# Antibody Fv variants against a stress-response A/B barrel protein

The target was a stress-response A/B barrel domain-containing protein from Bacteroidota: MKFYRPIVILVTVAMFMLTSCESSTNSPEKGIITHTVFFKLKHPKGSEAEKEFLAQAVALKSINTVMNMTQVTEIGQKNDFDLGLTMQFKNQADYDTYSNHPDHVEFVKNVWDKEVVDFMEIDYIVE

The starting Fv, numbered sequentially along each chain, was: VH: EVQLVESGAEVKKPGSSVKVSCKASGYTFSNYATHWVRQAPGQGLEWMGGIYAGRGHTYYAQKFQGRVTITADESTSTAYMELSSLRSEDTAVYYCARGKRKVLGVLAVWGQGTTVTVSS VL: QSALTQPASVSGSLGQSVTISCTGTSSDIGDYGLFSWYQQHPGKAPNLMIYETKRHSGVSNRFSGSKSGNTASLTISGLQAEDEADYYCSSTVTLNDRVFGGGTKLTVL

All structures and outcomes described here were computed rather than measured, and real binding may differ.

1. The first mutant carried VH V103S, in CDR-H3, and was predicted to bind better than the starting design. Valine had rested against target F119, whereas serine only grazed target D118, and the neighbouring VH K102 gained packing against target N79. A small polar side chain may have suited the edge of an aspartate better than a branched hydrophobic one. This mutant became the incumbent, the design on which further changes were made.

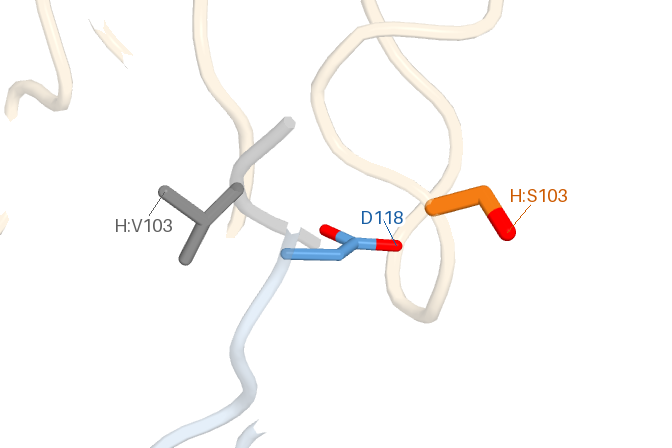
VH V103S near target D118, with the old binder laid onto the new pose, the old side chain gray, the new one orange and target residues blue. These views use one predicted model apiece and draw its polar contacts as dashes; a bond that most other predictions lack is treated as absent in the text.

2. The mutant combining VH S103R with VL N96K, in CDR-L3, was expected to bind the target less well than the incumbent. Arginine formed a salt bridge with target D80, and lysine packed against target D113, which asparagine had only brushed. These added contacts did not explain the decline, and neither change was kept.

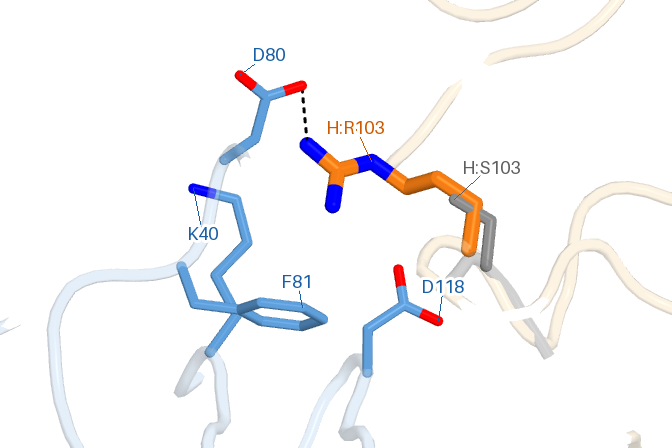
VH S103R with target K40, D80, F81 and D118.

3. For VH K102N in CDR-H3 with VL T94S in CDR-L3, the model expected binding to rise. Asparagine kept the hydrogen bond to target N79 and packed against target F81, while VH R101 gained a hydrogen bond to the backbone of target E121. Serine retained threonine's contact with target K114 but not with K42. The shorter asparagine may have let CDR-H3 settle against the target strand, although credit could not be divided. Both changes were carried forward.

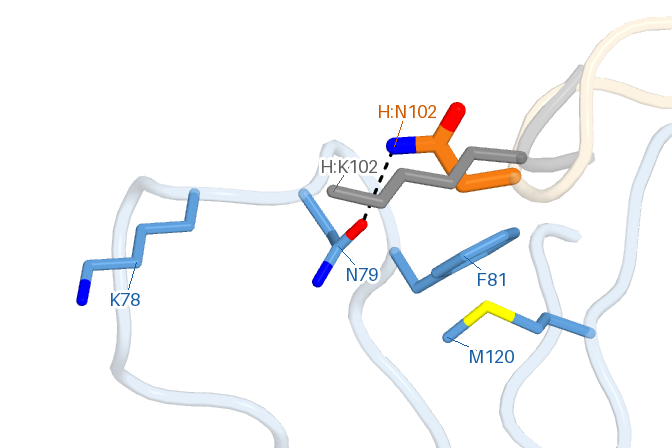
VH K102N with target K78, N79, F81 and M120.

4. The CDR-H2 pair VH Y52K and VH R55K underperformed the incumbent in the prediction. Tyrosine had packed against target F119 and E121, which its replacement scarcely reached. VH K55 preserved the salt bridges to target E121 and D123 but lost target Y95. Hydrogen bonds from VH R101 and VL L95 to the backbone of target E121 and D113, respectively, also disappeared. Positive charge alone apparently could not replace the broader ring and guanidinium surfaces.

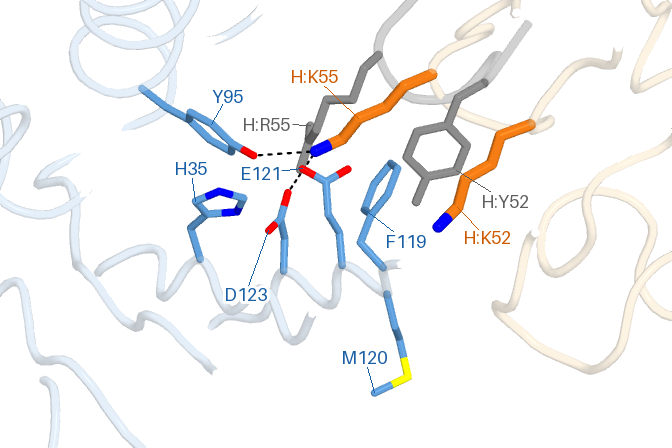
VH Y52K and R55K with target H35, Y95, F119, M120, E121 and D123.

5. VH S103A together with VL Y32W, in CDR-L1, made the Fv a looser binder in the model. In the incumbent, the serine hydrogen-bonded to target D118; alanine, lacking a hydroxyl, leaned on target F119 instead. The tyrosine had lain along target K42, H43 and P44, but tryptophan found no stable contact, perhaps because it was too bulky for that loop. Either loss could have been responsible.

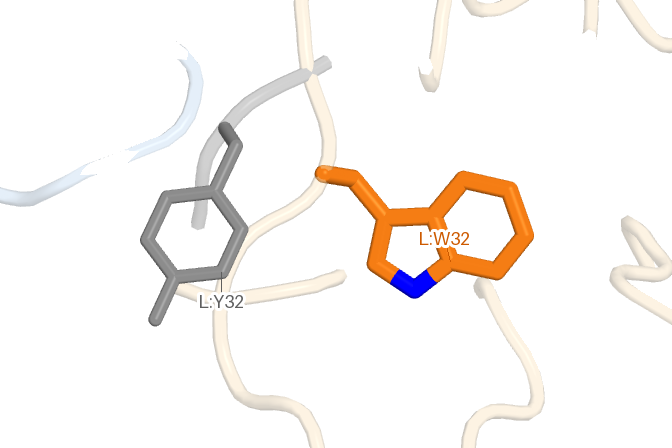
VL Y32W, with the old binder laid onto the new pose and no target residue close enough to draw.

6. With VH H57S in CDR-H2 and VL N96E, the predicted hold on the target was firmer than the incumbent's. Histidine had only skimmed target V108, and serine made no lasting contact. Glutamate formed a salt bridge with target K114 and packed against target D113 despite their like charges. The new bridge plausibly outweighed both that repulsion and the loss of VH R55's bonds to target Y95 and D123, though neither change was tested alone. This mutant became the incumbent.

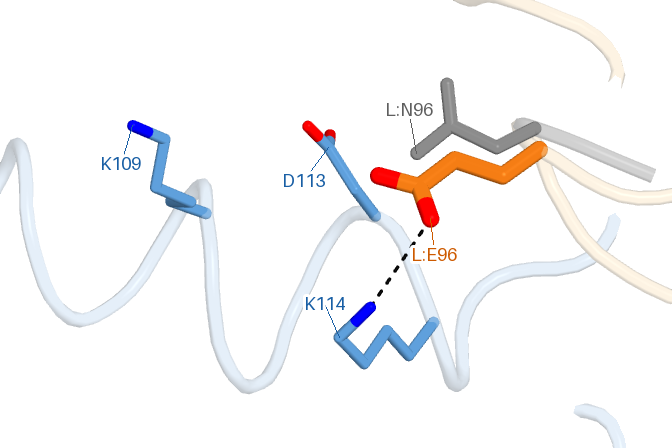
VL N96E with target K109, D113 and K114.

7. Versus the incumbent, VH R55K with VL Y32K was predicted to bind worse. VH K55 kept the salt bridge to target E121 and added a hydrogen bond to target Y95. VL K32 covered target K42 and P44, as tyrosine had, and also H43. The contacts offered no clear explanation, although a lysine may have been unwelcome beside target K42.

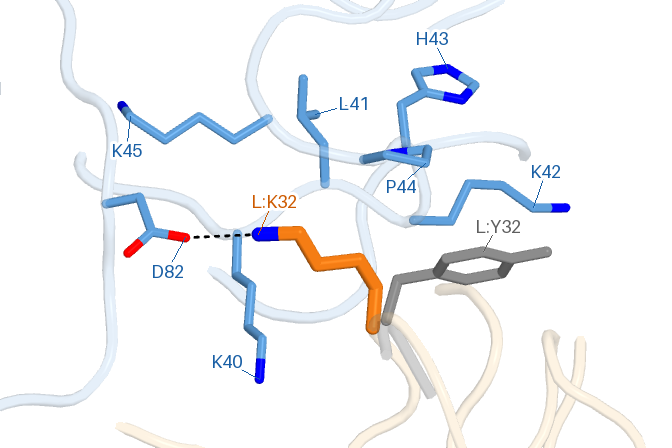
VL Y32K with target K40, L41, K42, H43, P44, K45 and D82.

8. The mutant bearing VL S94T and VL E96F was expected to bind the target far worse than the incumbent. Threonine replaced serine's packing against target K114 with glancing contacts. Phenylalanine gave up the salt bridge to that lysine and found no steady partner, and VL T92 came away from target V117. A weaker CDR-L3 grip around target K114 was the likely cause, with each change's share unresolved.

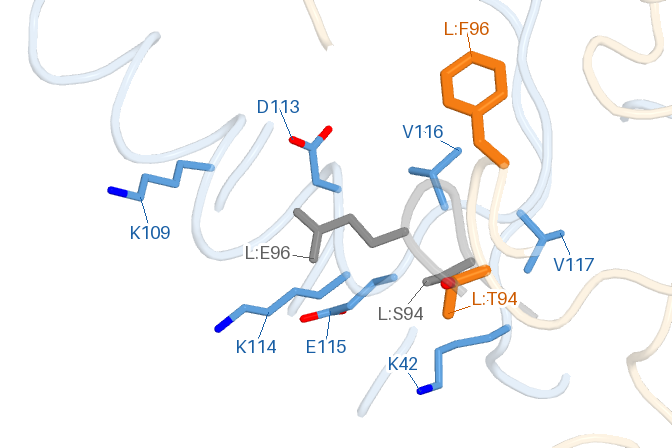
VL S94T and E96F with target K42, K109 and D113 through V117.

9. For VL L95N, in CDR-L3, the model expected binding to fall steeply. Leucine had packed against target W112, D113, V116 and F119. Asparagine preserved the backbone hydrogen bonds to target D113 and V116 and added another bond to D113, but the hydrophobic packing vanished, as did VL T92's contact with target V117. This single change suggested that covering the nonpolar patch was worth much more than an extra polar bond.

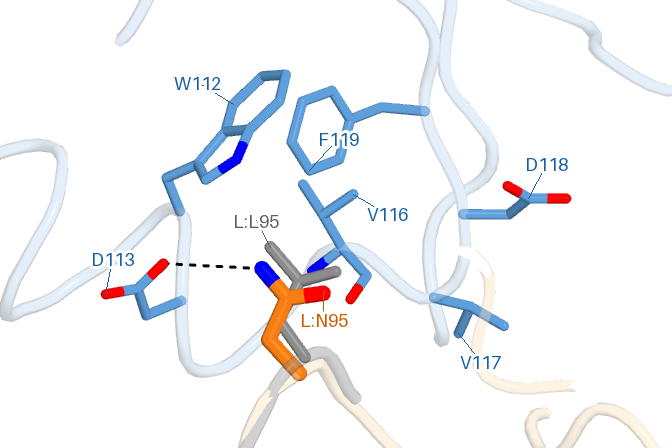
VL L95N with target W112, D113 and V116 through F119.

10. The single change VH Y52N fell short of the incumbent in predicted binding. Tyrosine had both packed against target F119 and hydrogen-bonded to target E121; asparagine, probably too short, did neither. VH R101 also lost its bond to the target backbone. A new salt bridge between VL E52 and target K40 evidently did not compensate.

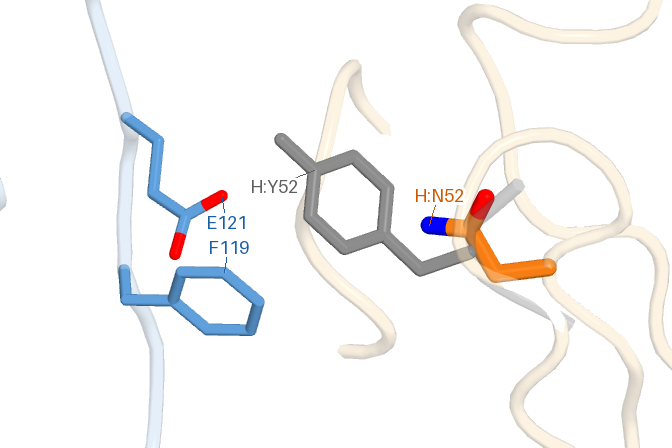
VH Y52N with target F119 and E121.

11. VH R55E together with VL V93W, in CDR-L3, made the Fv a much looser binder in the model. The charge reversal turned a salt bridge with target E121 into a close approach of two acids, and VH R101 and N102 lost their hydrogen bonds to target E121 and N79. Tryptophan, like valine, made only marginal contacts around target K42 and V117. Repulsion was the readier explanation, but a cost from the larger ring could not be excluded.

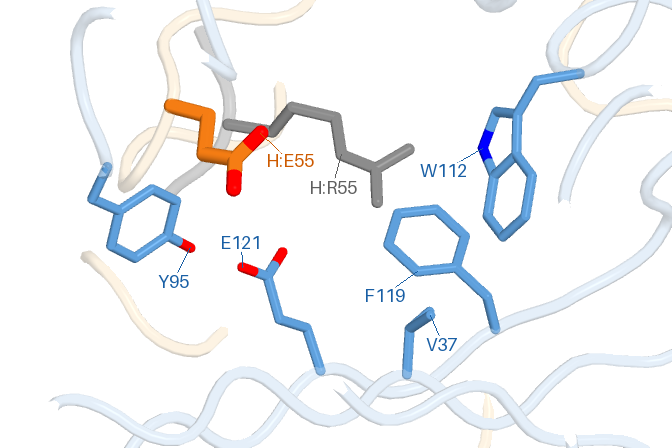
VH R55E with target V37, Y95, W112, F119 and E121.

12. With VH Y52K and the CDR-L2 change VL K54N, the computed hold on the target was far looser than the incumbent's. Neither new side chain engaged the target consistently, so tyrosine's contacts with target F119 and E121 were lost along with the salt bridge from VL K54 to target D80. VH R101 and N102 again lost their hydrogen bonds. VH R55 regained target Y95, apparently too little to offset losses across several loops.

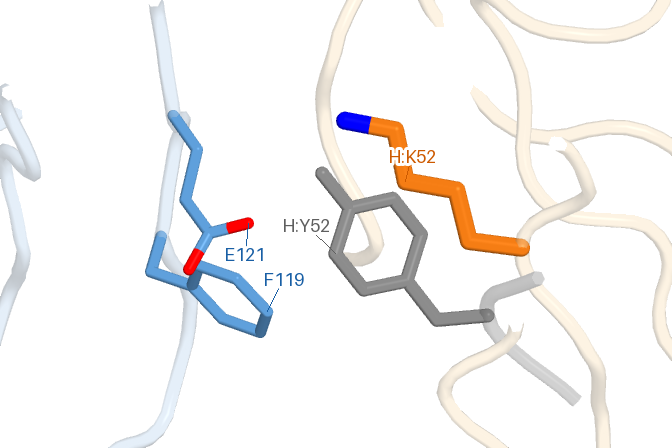
VH Y52K with target F119 and E121.

13. Versus the incumbent, VL L95G was predicted to bind far worse. The model could not place this mutant on the target reliably, so its contacts remained uncertain. Glycine offered no side chain to cover target W112, V116 and F119, and it may also have made CDR-L3 more flexible. As with asparagine at this position, the result pointed to a need for leucine's nonpolar bulk.

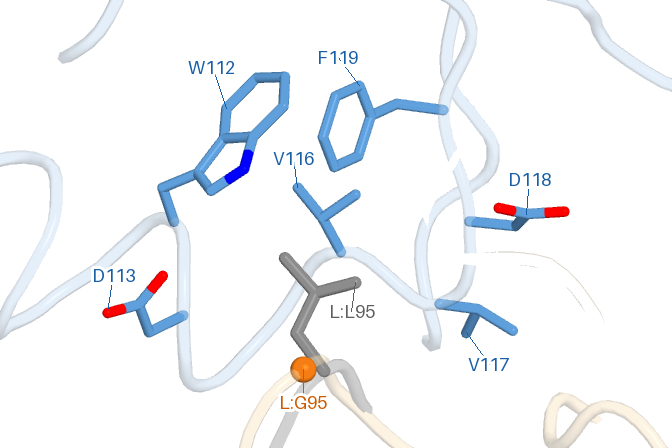
VL L95G with target W112, D113 and V116 through F119.

14. The VH S103I mutant was expected to bind the target less well than the incumbent. Isoleucine could not keep serine's hydrogen bond to target D118 and made only faint contact with that residue and target D80. VH L104 gained packing against target D118, but VH R101 lost its bond to the target backbone. Taken with the starting valine, this suggested that branched hydrophobic side chains were poorly suited to this acidic spot.

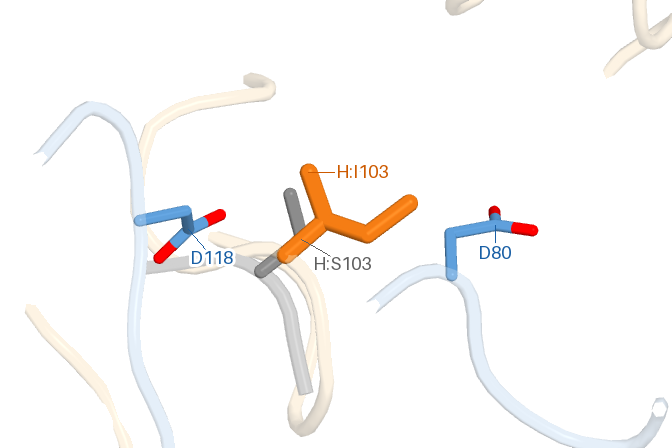
VH S103I with target D80 and D118.

15. For VH R101P in CDR-H3 with VL E96R, the model expected binding to drop sharply. Proline lost the hydrogen bond to the backbone of target E121 and merely grazed target M120; VH N102 also lost its bond to target N79, perhaps because the loop was distorted. VL R96 exchanged the salt bridge to target K114 for one to target D113 and bonded to the backbone of target K109. Those attractive contacts did not rescue the pair.

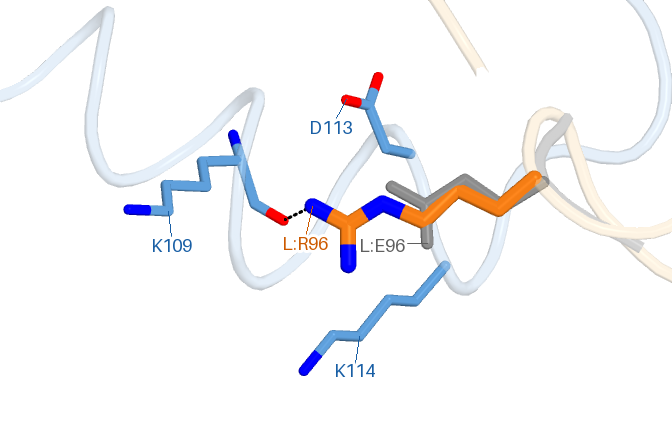
VL E96R with target K109, D113 and K114.

16. The pair VH N102K and VL E96F underperformed the incumbent by a wide predicted margin. Lysine lost the hydrogen bond to target N79, and phenylalanine lay against target D113 without the salt bridge to K114. CDR-H3 appeared to shift: VH R101 left the backbone of target E121 for a salt bridge with target D118, and VH L104 released target D118 and F119. New contacts from VH Y59 to target D113 and VH S103 to target F119 were seemingly a poor exchange.

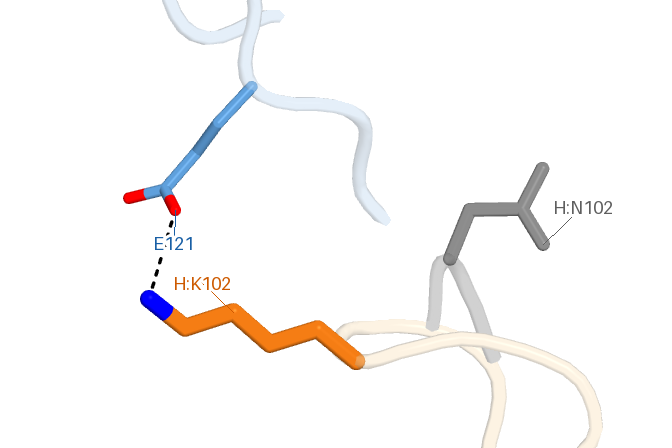
VH N102K near target E121, with the old binder laid onto the new pose.

17. VH R55Y made the Fv a looser binder than the incumbent in the model. Tyrosine packed against target F119 and E121 and hydrogen-bonded to the latter's backbone, while VH R101 lost its own bond there. Arginine's salt bridge to target E121 was also gone. Aromatic packing therefore seemed worth less here than the charge pair and the neighbouring bond.

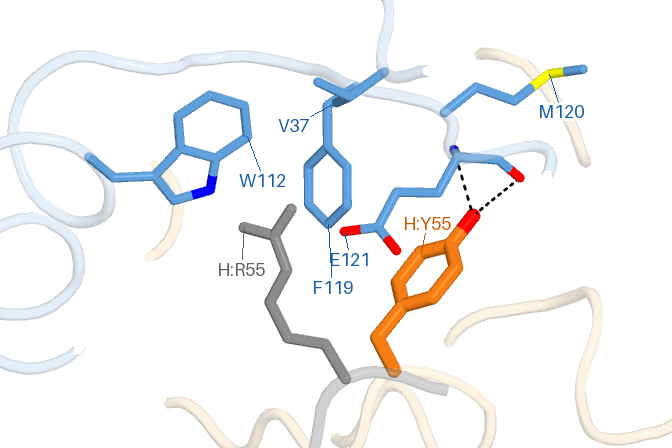
VH R55Y with target V37, W112, F119, M120 and E121.

The best design overall was mutant 6, which carried VH H57S, K102N and V103S with VL T94S and N96E. It was predicted to bind far better than the starting Fv, and its interface was modelled with confidence.

Its sequence was: VH: EVQLVESGAEVKKPGSSVKVSCKASGYTFSNYATHWVRQAPGQGLEWMGGIYAGRGSTYYAQKFQGRVTITADESTSTAYMELSSLRSEDTAVYYCARGKRNSLGVLAVWGQGTTVTVSS VL: QSALTQPASVSGSLGQSVTISCTGTSSDIGDYGLFSWYQQHPGKAPNLMIYETKRHSGVSNRFSGSKSGNTASLTISGLQAEDEADYYCSSTVSLEDRVFGGGTKLTVL

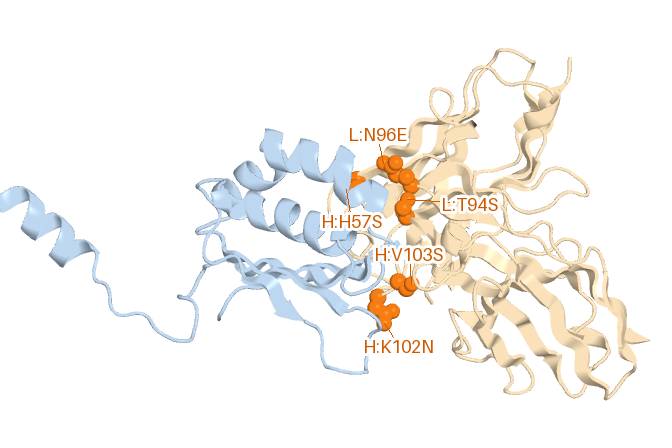
The final complex, with the target pale blue, the binder pale orange and the side chains that differ from the start as orange spheres.

The predictions favoured a binder that followed the target from W112 to E121, covering its nonpolar side chains and hydrogen-bonding to its backbone. The clearest single requirement was leucine at VL 95, over target W112, V116 and F119. Tyrosine was preferred at VH 52, spanning target F119 and E121, and arginine at VH 55, paired with target E121. In CDR-H3, a small hydroxyl side chain at VH 103 suited target D118, while VH R101, N102 and L104 bonded to target E121, N79 and D118, respectively.

Preferences at the margins were less certain because they came from paired changes: serine at VL 94 and glutamate at VL 96 beside target K114, tyrosine at VL 32 on the target K42 loop, and lysine at VL 54 opposite target D80.

The predictions disfavoured asparagine or glycine at VL 95, loss of the ring at VH 52, and branched hydrophobic residues at VH 103. Every mutant that replaced VH R55 fared worse, and pairs containing an acid there, proline at VH 101 or phenylalanine at VL 96 fared far worse. New contacts were generally a poor bargain when they displaced the hydrogen bonds of CDR-H3.